Biochemist: The target is a bacterial TrfB transcriptional repressor domain-containing protein: MSETVKSQKQTRVRCSDEQFLEAVFSSKTYAEVAEKTGQKVASTMARYSRTKKALAAKGVELPEMERKKPNRTVDNVANMAAIVERLKAYHSNT

The starting antibody Fv, numbered sequentially along each chain, is: VH: QVQLQESGPGLVKPSQTLSLTCTVSAYSSSFFSEWNWIRQHPGKGLEWIGYILYSGYAKYNPSLKSRVTISRDTSKNQFSLKLSSVTAADTAVYYCARLDQFISSLSWGQGTTLTVSS VL: DIQMTQSPSSLSASVGDRVTITCRASQNVRKYLAWYQQKPGKVPKPLIYSASNLQSGVPSRFSGSGSGTDFTLTISSLQPEDVATYFCHQDYSDDWTFGAGTKLELK

This is the structural model for those sequences.
């Protein structure tokens, strides 16, 4: 159909679940997701967290997002993630 | 299984704009795909040109960004490449390719040879 | 951008040999590394994704390993049909780069 797509000139940009998920699966950071959807990073982080929780209940995983930190923090983040996975394994009693 | 078919002119003169189209068929899982253009220079390696998402978001190789536009026509299951101001250095086999976002591997089209010749 | 350095640039081996090809990234690409096979006059074919996962339909003699900056493609017992050029590809950054390729020939 020949519906004209309205330009994003106003204060608010709408982002469908499909557009959001496409951005999530193609990105490594929240900043990349936000860029691809035209949304703020803070809003993106909040939506990701809610969506991840909802999908986990149905057995669907989202890609893990990295915090874009420079320098030597990459090794620390990977180590912290491994620690969290071990803790989750030990706390699966509820 | 998705199939990709490139179409384009084969020969272009220097300073003209190259225009290629990729037609996508057997299309049932477009959601989680990046739709890419990649080229292979004669006797050389591969160079990524850019991609487009279903949402219309496109990203380009910084070395080509000033000359490249990738667009899509969802009504025709097509996406297109325009490369402006071509020179002999743009002579290559041009591939369209789908990246499956779940397994991070490319499914390649058949390729189309473009020659830039005065 | 992230430079991908393959070595060797070419190699000759006999049927049955164990073949090892390496790829080094100029920056940490985690496990976002794929391997492709391209036979003469053919389109590239995916072999390995996410550093170590065998693509469906690829013979089990192919394997990939590594993470971060150093990656290896191994053919455990070379077959005649494995004569090809092999490319690595990083998709960690949105600005994708490929290795220059390793041309594998029979002795």
């Amino acid at each position: 159909m020949s519906e004209t797509v309205k330009s994003q000139k106003q204060t608010r940009v709408r982002c469908s679940d499909e557009q959001f998920l496409e951005a999530v699966f193609s990105s490594k950071t929240y900043a990349e997701v936000a860029e691809k959807t035209g949304q703020k990073v803070a809003s993106t982080m909040a939506r990701y967290s809610r969506t991840k929780k909802a999908l986990a209940a149905k057995g669907v995983e989202l890609p893990e997002m990295e915090r874009k930190k420079p320098n030597r923090t990459v090794d620390n983040v990977a180590n912290m993630a491994a620690i969290v996975e071990r803790l989750k394994a030990y706390h699966s009693n509820t | 299984q998705v199939q990709l078919q490139e179409s384009g002119p084969g020969l272009v003169k220097p300073s003209q704009t190259l225009s290629l189209t990729c037609t996508v068929s057997a299309y049932s899982s477009s959601f989680f795909s990046e739709w890419n253009w990649i080229r292979q220079h004669p006797g050389k390696g591969l160079e990524w040109i850019g991609y487009i998402l279903y949402s219309g978001y496109a990203k380009y190789n910084p070395s080509l960004k000033s000359r490249v536009t990738i667009s899509r026509d969802t009504s025709k299951n097509q996406f297109s490449l325009k490369l402006s101001s071509v020179t002999a250095a743009d002579t290559a086999v041009y591939y369209c390719a789908r990246l499956d976002q779940f397994i991070s591997s490319l499914s390649w089209g058949q390729g189309t040879t473009l020659t830039v010749s005065s | 951008d992230i430079q991908m350095t393959q070595s060797p640039s070419s190699l000759s081996a006999s049927v049955g040999d164990r073949v090892t090809i390496t790829c080094r990234a100029s920056q940490n690409v985690r496990k976002y590394l794929a391997w492709y096979q391209q036979k003469p006059g053919k389109v590239p074919k995916p072999l390995i994704y996410s550093a170590s996962n065998l693509q469906s339909g690829v013979p089990s003699r192919f394997s990939g390993s590594g993470s971060g900056t150093d990656f290896t493609l191994t053919i455990s017992s070379l077959q005649p049909e494995d004569v090809a050029t092999y490319f690595c590809h990083q998709d960690y950054s949105d600005d994708w780069t490929f290795g220059a390729g390793t041309k594998l020939e029979l002795k």

Structural biologist: Every structure and binding effect here comes from computation rather than measurement.

Biochemist: The first step is heavy-chain L53I, in CDR-H2. What does Leu53 touch, and does the change compromise binding relative to the template, our best design so far?

Structural biologist: The starting template has no reliable pose, so Leu53 has no assignable contacts. Yes, the change is predicted to compromise binding. Isoleucine moves the branch closer to the backbone, but the variant is also unplaced, leaving the cause unclear.

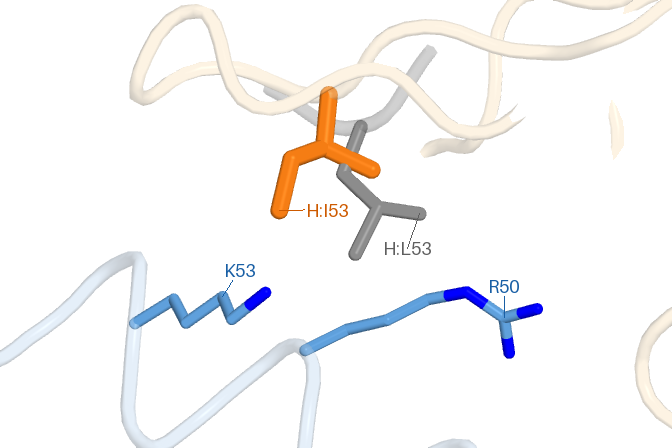
Heavy-chain L53I near target Arg50 and Lys53, with the old binder overlaid on the new pose, the old side chain gray, the new one orange and target residues blue. In every panel, a dashed line is a polar contact in that particular model; only those that persist from model to model count as bonds in the text.

Biochemist: Next is heavy-chain F31Y+Y57P, in CDR-H1 and CDR-H2, neither with known contacts. Which binds more strongly, variant or template?

Structural biologist: The template is predicted to. Tyrosine adds a hydroxyl and proline restricts the backbone, but with no dependable pose I can't blame either.

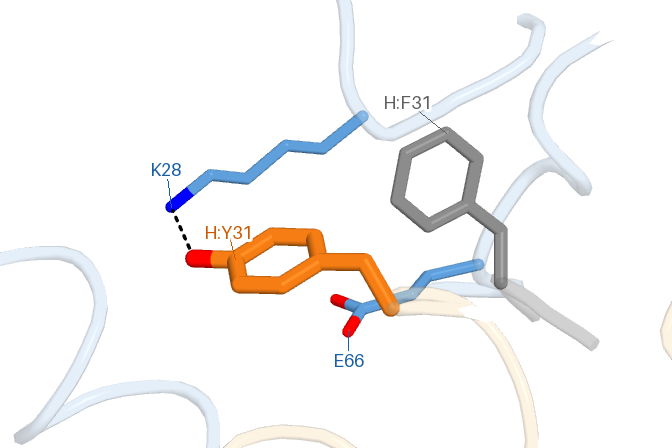
Heavy-chain F31Y with target Lys28 and Glu66, old binder overlaid on the new pose.

Biochemist: Would heavy-chain L53I+F102N make binding worse or better? Phe102, in CDR-H3, has no defined partner either.

Structural biologist: Worse, by prediction. A large hydrophobic ring becomes a small amide, and the pose stays uncertain. L53I already loses alone, so this says little about Asn102.

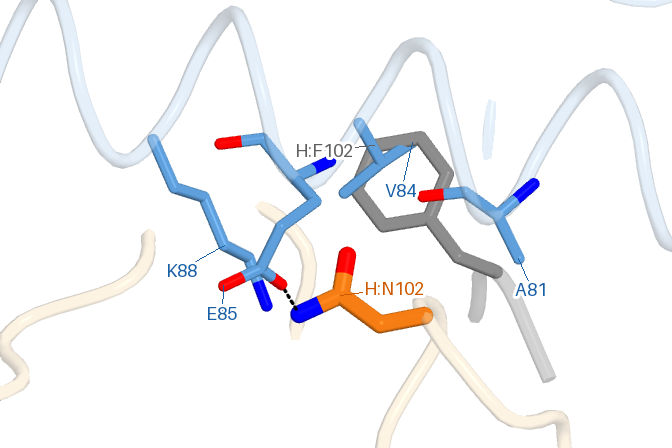
Heavy-chain F102N with target Ala81, Val84, Glu85 and Lys88, old binder overlaid on the new pose.

Biochemist: At those same unplaced residues, is heavy-chain L53I+F102I better, worse or a tie?

Structural biologist: It is computed to be worse. Keeping position 102 hydrophobic doesn't rescue a design carrying L53I, and no trustworthy contacts emerge.

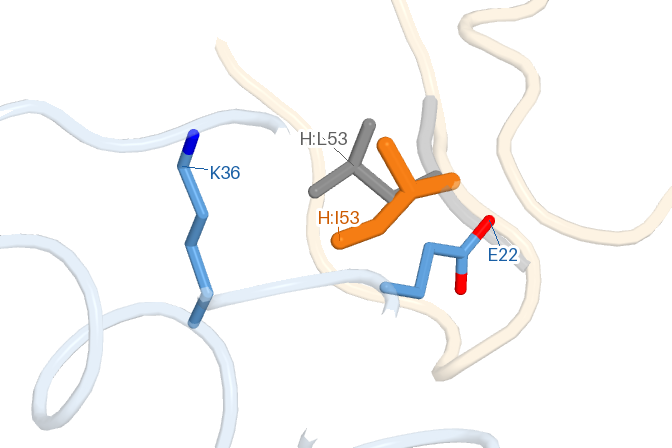
Heavy-chain L53I with target Glu22 and Lys36, old binder overlaid on the new pose.

Biochemist: Does heavy-chain F32L+L53N compromise binding? Phe32 is in CDR-H1, and neither residue has established contacts.

Structural biologist: Yes, it is expected to. Both changes give up hydrophobic surface, which might matter, but the docking is too uncertain to tell.

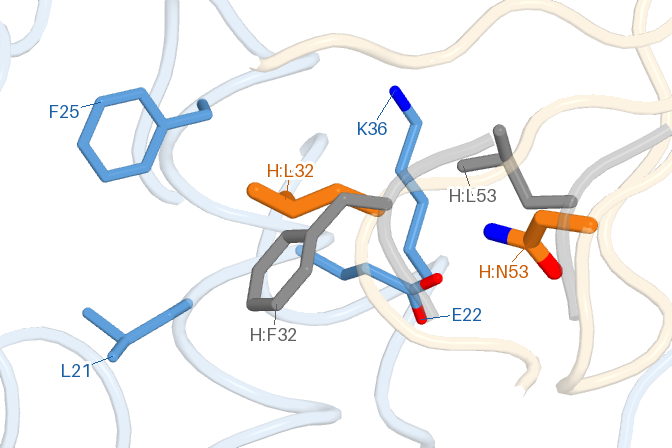
Heavy-chain F32L+L53N with target Leu21, Glu22, Phe25 and Lys36, old binder overlaid on the new pose.

Biochemist: Rank heavy-chain E34Q+Y57R against the template, where CDR-H1 Glu34 and CDR-H2 Tyr57 lack known partners.

Structural biologist: The template is predicted to be stronger. Removing an acid and adding arginine makes the binder more positive without settling it anywhere on the target.

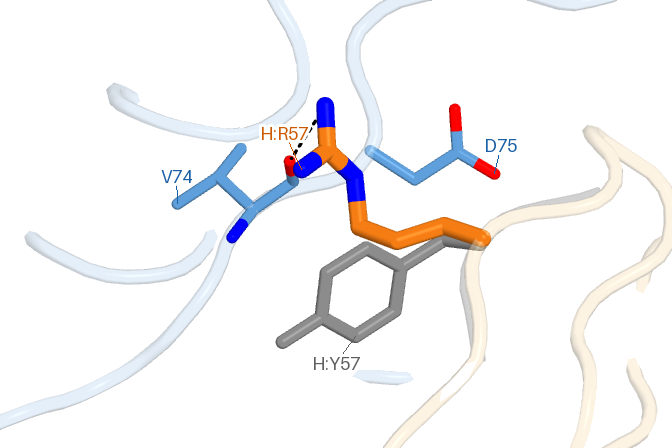
Heavy-chain Y57R with target Val74 and Asp75, old binder overlaid on the new pose.

Biochemist: Suppose we take heavy-chain F31Y+Y57D, again with no contacts to go on. Worse or better?

Structural biologist: Worse in the prediction, and still unplaced. Proline, arginine and aspartate at 57 all appear in losing pairs, so losing the ring may hurt, though nothing isolates it.

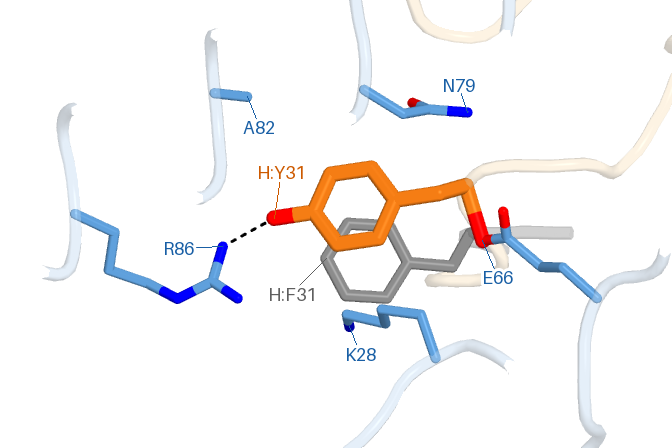
Heavy-chain F31Y with target Lys28, Glu66, Asn79, Ala82 and Arg86, old binder overlaid on the new pose.

Biochemist: How would you tag heavy-chain Y54K + light-chain D94Y? They sit in CDR-H2 and CDR-L3, with partners unknown.

Structural biologist: Predicted worse. One loop loses a ring, another gains one, and the net charge rises. No credible pose separates those effects.

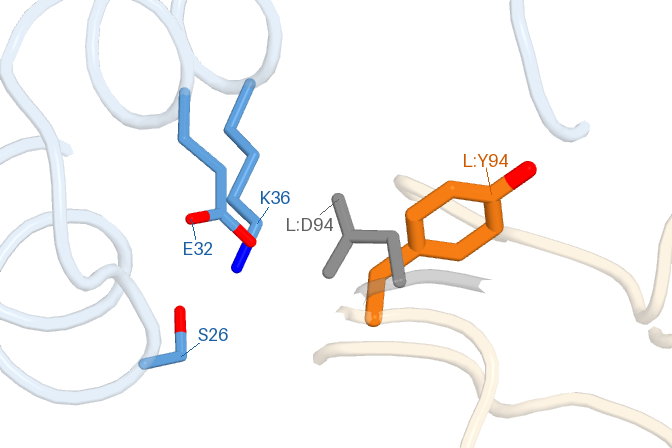
Light-chain D94Y with target Ser26, Glu32 and Lys36.

Biochemist: Does heavy-chain E34D+Y51E compromise binding? Like Glu34, Tyr51 of CDR-H2 has no assigned contact.

Structural biologist: Yes, according to the prediction. It shortens one acid and puts another in place of a ring, with no reliable interface to explain the loss.

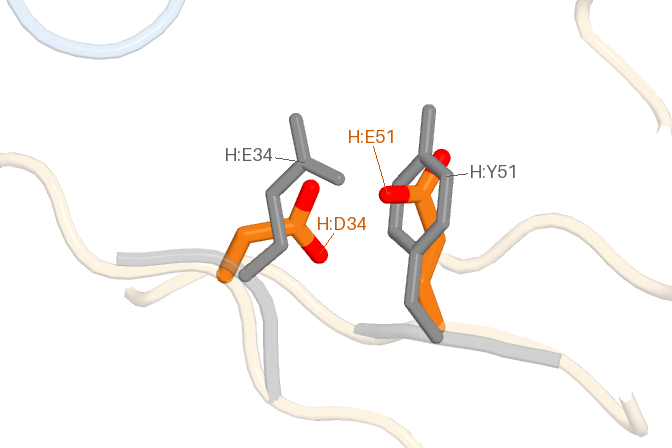
Heavy-chain E34D+Y51E, old binder overlaid on the new pose, with no target residue close enough to draw.

Biochemist: Heavy-chain L53N+Y57I alters two unplaced CDR-H2 residues. Which is stronger, variant or template?

Structural biologist: The template, as modelled. The pose remains unresolved, so I can't say whether the polar group at 53 or the missing ring at 57 matters.

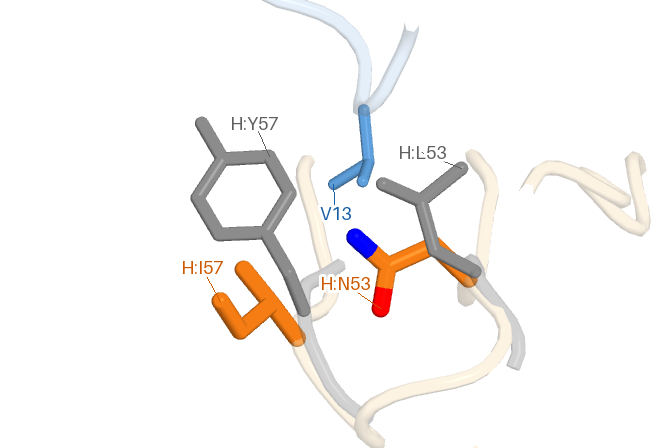
Heavy-chain L53N+Y57I with target Val13, old binder overlaid on the new pose.

Biochemist: Would light-chain Y32E be worse or better? This CDR-L1 tyrosine has no defined contacts.

Structural biologist: Worse, by prediction. As a single change, it shows tyrosine is favored over glutamate here, though no dependable pose shows why.

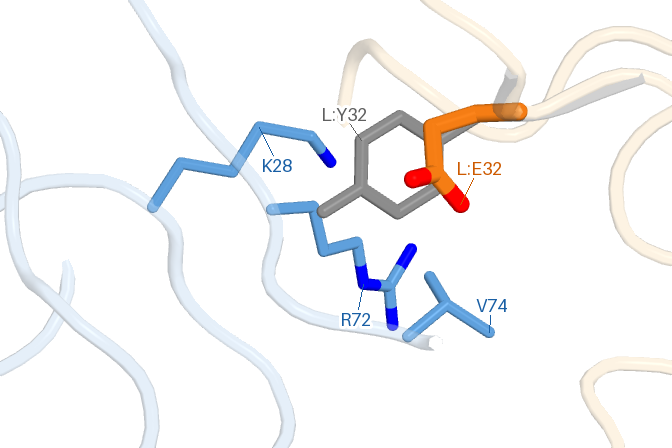
Light-chain Y32E with target Lys28, Arg72 and Val74, old binder overlaid on the new pose.

Biochemist: Tag heavy-chain F31I+Q101N, in CDR-H1 and CDR-H3, where neither old residue has an assignable partner.

Structural biologist: Predicted better, and it becomes the template. A pose now emerges on a target helix. Heavy-chain Ile31 rests against target Glu18 and Glu22, while heavy-chain Asn101 lies against target Phe25 and Ser26 and hydrogen-bonds to the Phe25 backbone. The smaller side chains may let the loops sit closer, with the shorter amide suitably placed for that bond. Neither change can take the credit alone.

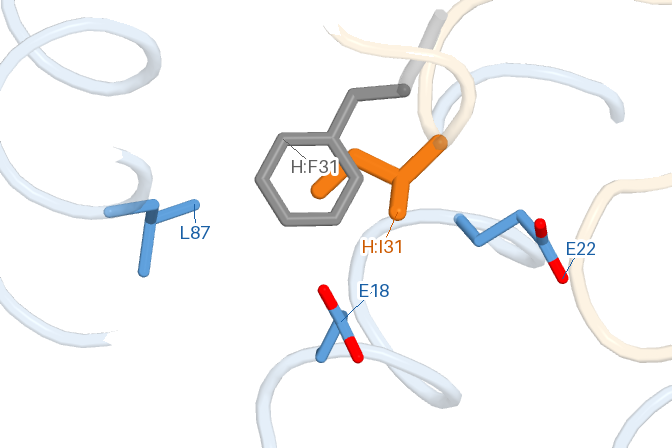
Heavy-chain F31I with target Glu18, Glu22 and Leu87, old binder overlaid on the new pose.

Biochemist: Now light-chain D91N, in CDR-L3. Asp91 hydrogen-bonds through its backbone to target Lys28. Does the change compromise binding?

Structural biologist: No, it is a predicted improvement, and we carry it forward. Asn91 keeps that backbone bond, and the pose shifts. Its contacts don't explain the gain, but shedding a negative charge at nearly constant size may suit a site rich in glutamates.

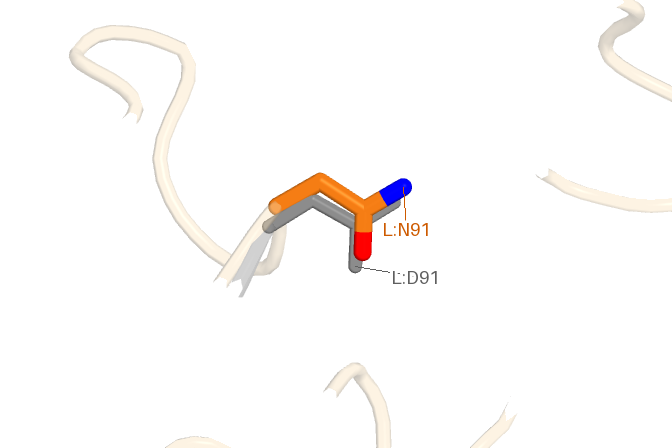
Light-chain D91N, with no target residue close enough to draw.

Biochemist: Rank heavy-chain S29I+S30Y against the template. Neither CDR-H1 serine touches the target consistently.

Structural biologist: The variant is predicted to be far stronger and becomes the template. Heavy-chain Tyr30 both leans on target Glu18 and hydrogen-bonds to it, while Ile29 makes no lasting target contact. The pose shifts again, and heavy-chain Phe32 gains contact with target Leu21. Tyrosine probably spans a gap serine cannot, offering a ring for glutamate's carbon chain and a hydroxyl for its carboxylate. Ile29 might shape the loop, so the gain belongs to the pair.

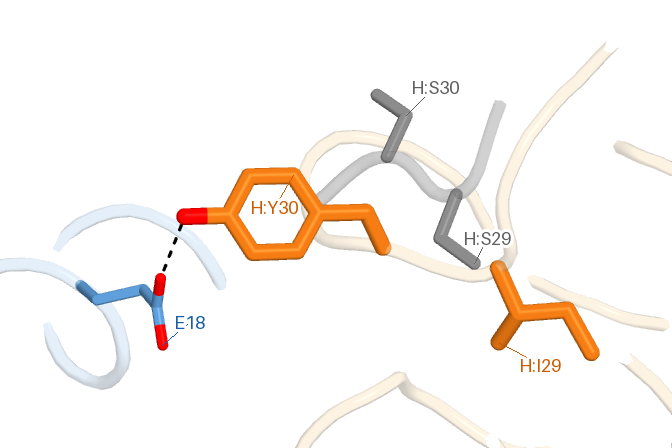
Heavy-chain S29I+S30Y with target Glu18.

Biochemist: Would heavy-chain E34T be worse or better? Glu34 now sits against target Ser26.

Structural biologist: Neither: predicted binding is about the same, so the template stays. The shorter Thr34 only grazes Ser26. Heavy-chain Leu53 gains contact with target Lys36, and light-chain Asp94 forms a salt bridge to that lysine. However, heavy-chain Phe32 loses target Leu21, and light-chain Tyr92 loses its hydrogen bond to target Glu66. The gains and losses plausibly cancel.

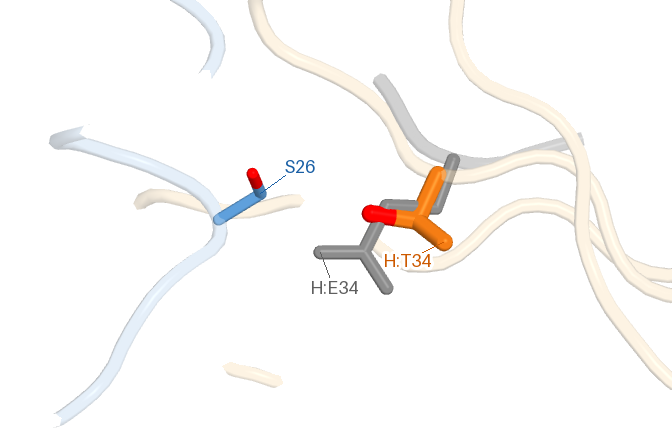
Heavy-chain E34T with target Ser26.

Biochemist: Which design is best overall?

Structural biologist: The one with heavy-chain S29I+S30Y+F31I+Q101N and light-chain D91N. It is predicted to bind far better than the start, with moderate confidence in its interface.

Its sequence is: VH: QVQLQESGPGLVKPSQTLSLTCTVSAYSIYIFSEWNWIRQHPGKGLEWIGYILYSGYAKYNPSLKSRVTISRDTSKNQFSLKLSSVTAADTAVYYCARLDNFISSLSWGQGTTLTVSS VL: DIQMTQSPSSLSASVGDRVTITCRASQNVRKYLAWYQQKPGKVPKPLIYSASNLQSGVPSRFSGSGSGTDFTLTISSLQPEDVATYFCHQNYSDDWTFGAGTKLELK

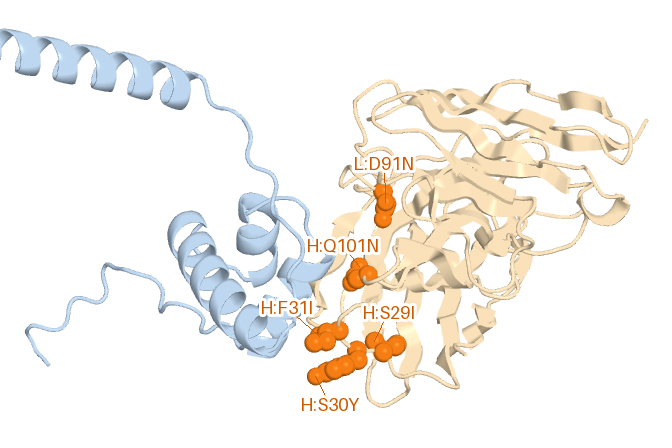
The whole final complex, with the target pale blue, the binder pale orange and side chains that differ from the start as orange spheres.

Biochemist: What does this target want from a binder?

Structural biologist: The predictions favor aromatic and aliphatic side chains along the helix from target Glu18 to Ser26. On the heavy chain, Tyr30 and Ile31 cover Glu18, and Ile31 and Leu53 cover Glu22. Phe32 meets target Leu21 and joins Asn101 and Phe102 around target Phe25, while Leu53 and Glu34 rest on Ser26.

They also favor neutral hydrogen-bonding groups facing the target's charges. Heavy-chain Ser55 and the Tyr54 backbone bond to target Glu22, Tyr57 to Glu35, and Tyr51 to Lys36. Light-chain Tyr32 and Tyr92 lie against target Lys28, which also bonds to the backbone of Asn91, where an amide is preferred to an acid. Target Glu66 takes a hydrogen bond from light-chain Tyr92 and a salt bridge from light-chain Arg30. Light-chain Asp94 sits near the like-charged target Glu32, a possible liability, although its only replacement comes in a losing pair.

The predictions argue against glutamate at light-chain 32 and isoleucine at heavy-chain 53, and more tentatively against replacing the heavy-chain rings at 32, 51, 54, 57 and 102, which change only in pairs. All those losses come before a reliable pose exists, so their link to this interface is an inference. Heavy-chain 34 looks more forgiving, accepting either glutamate or threonine.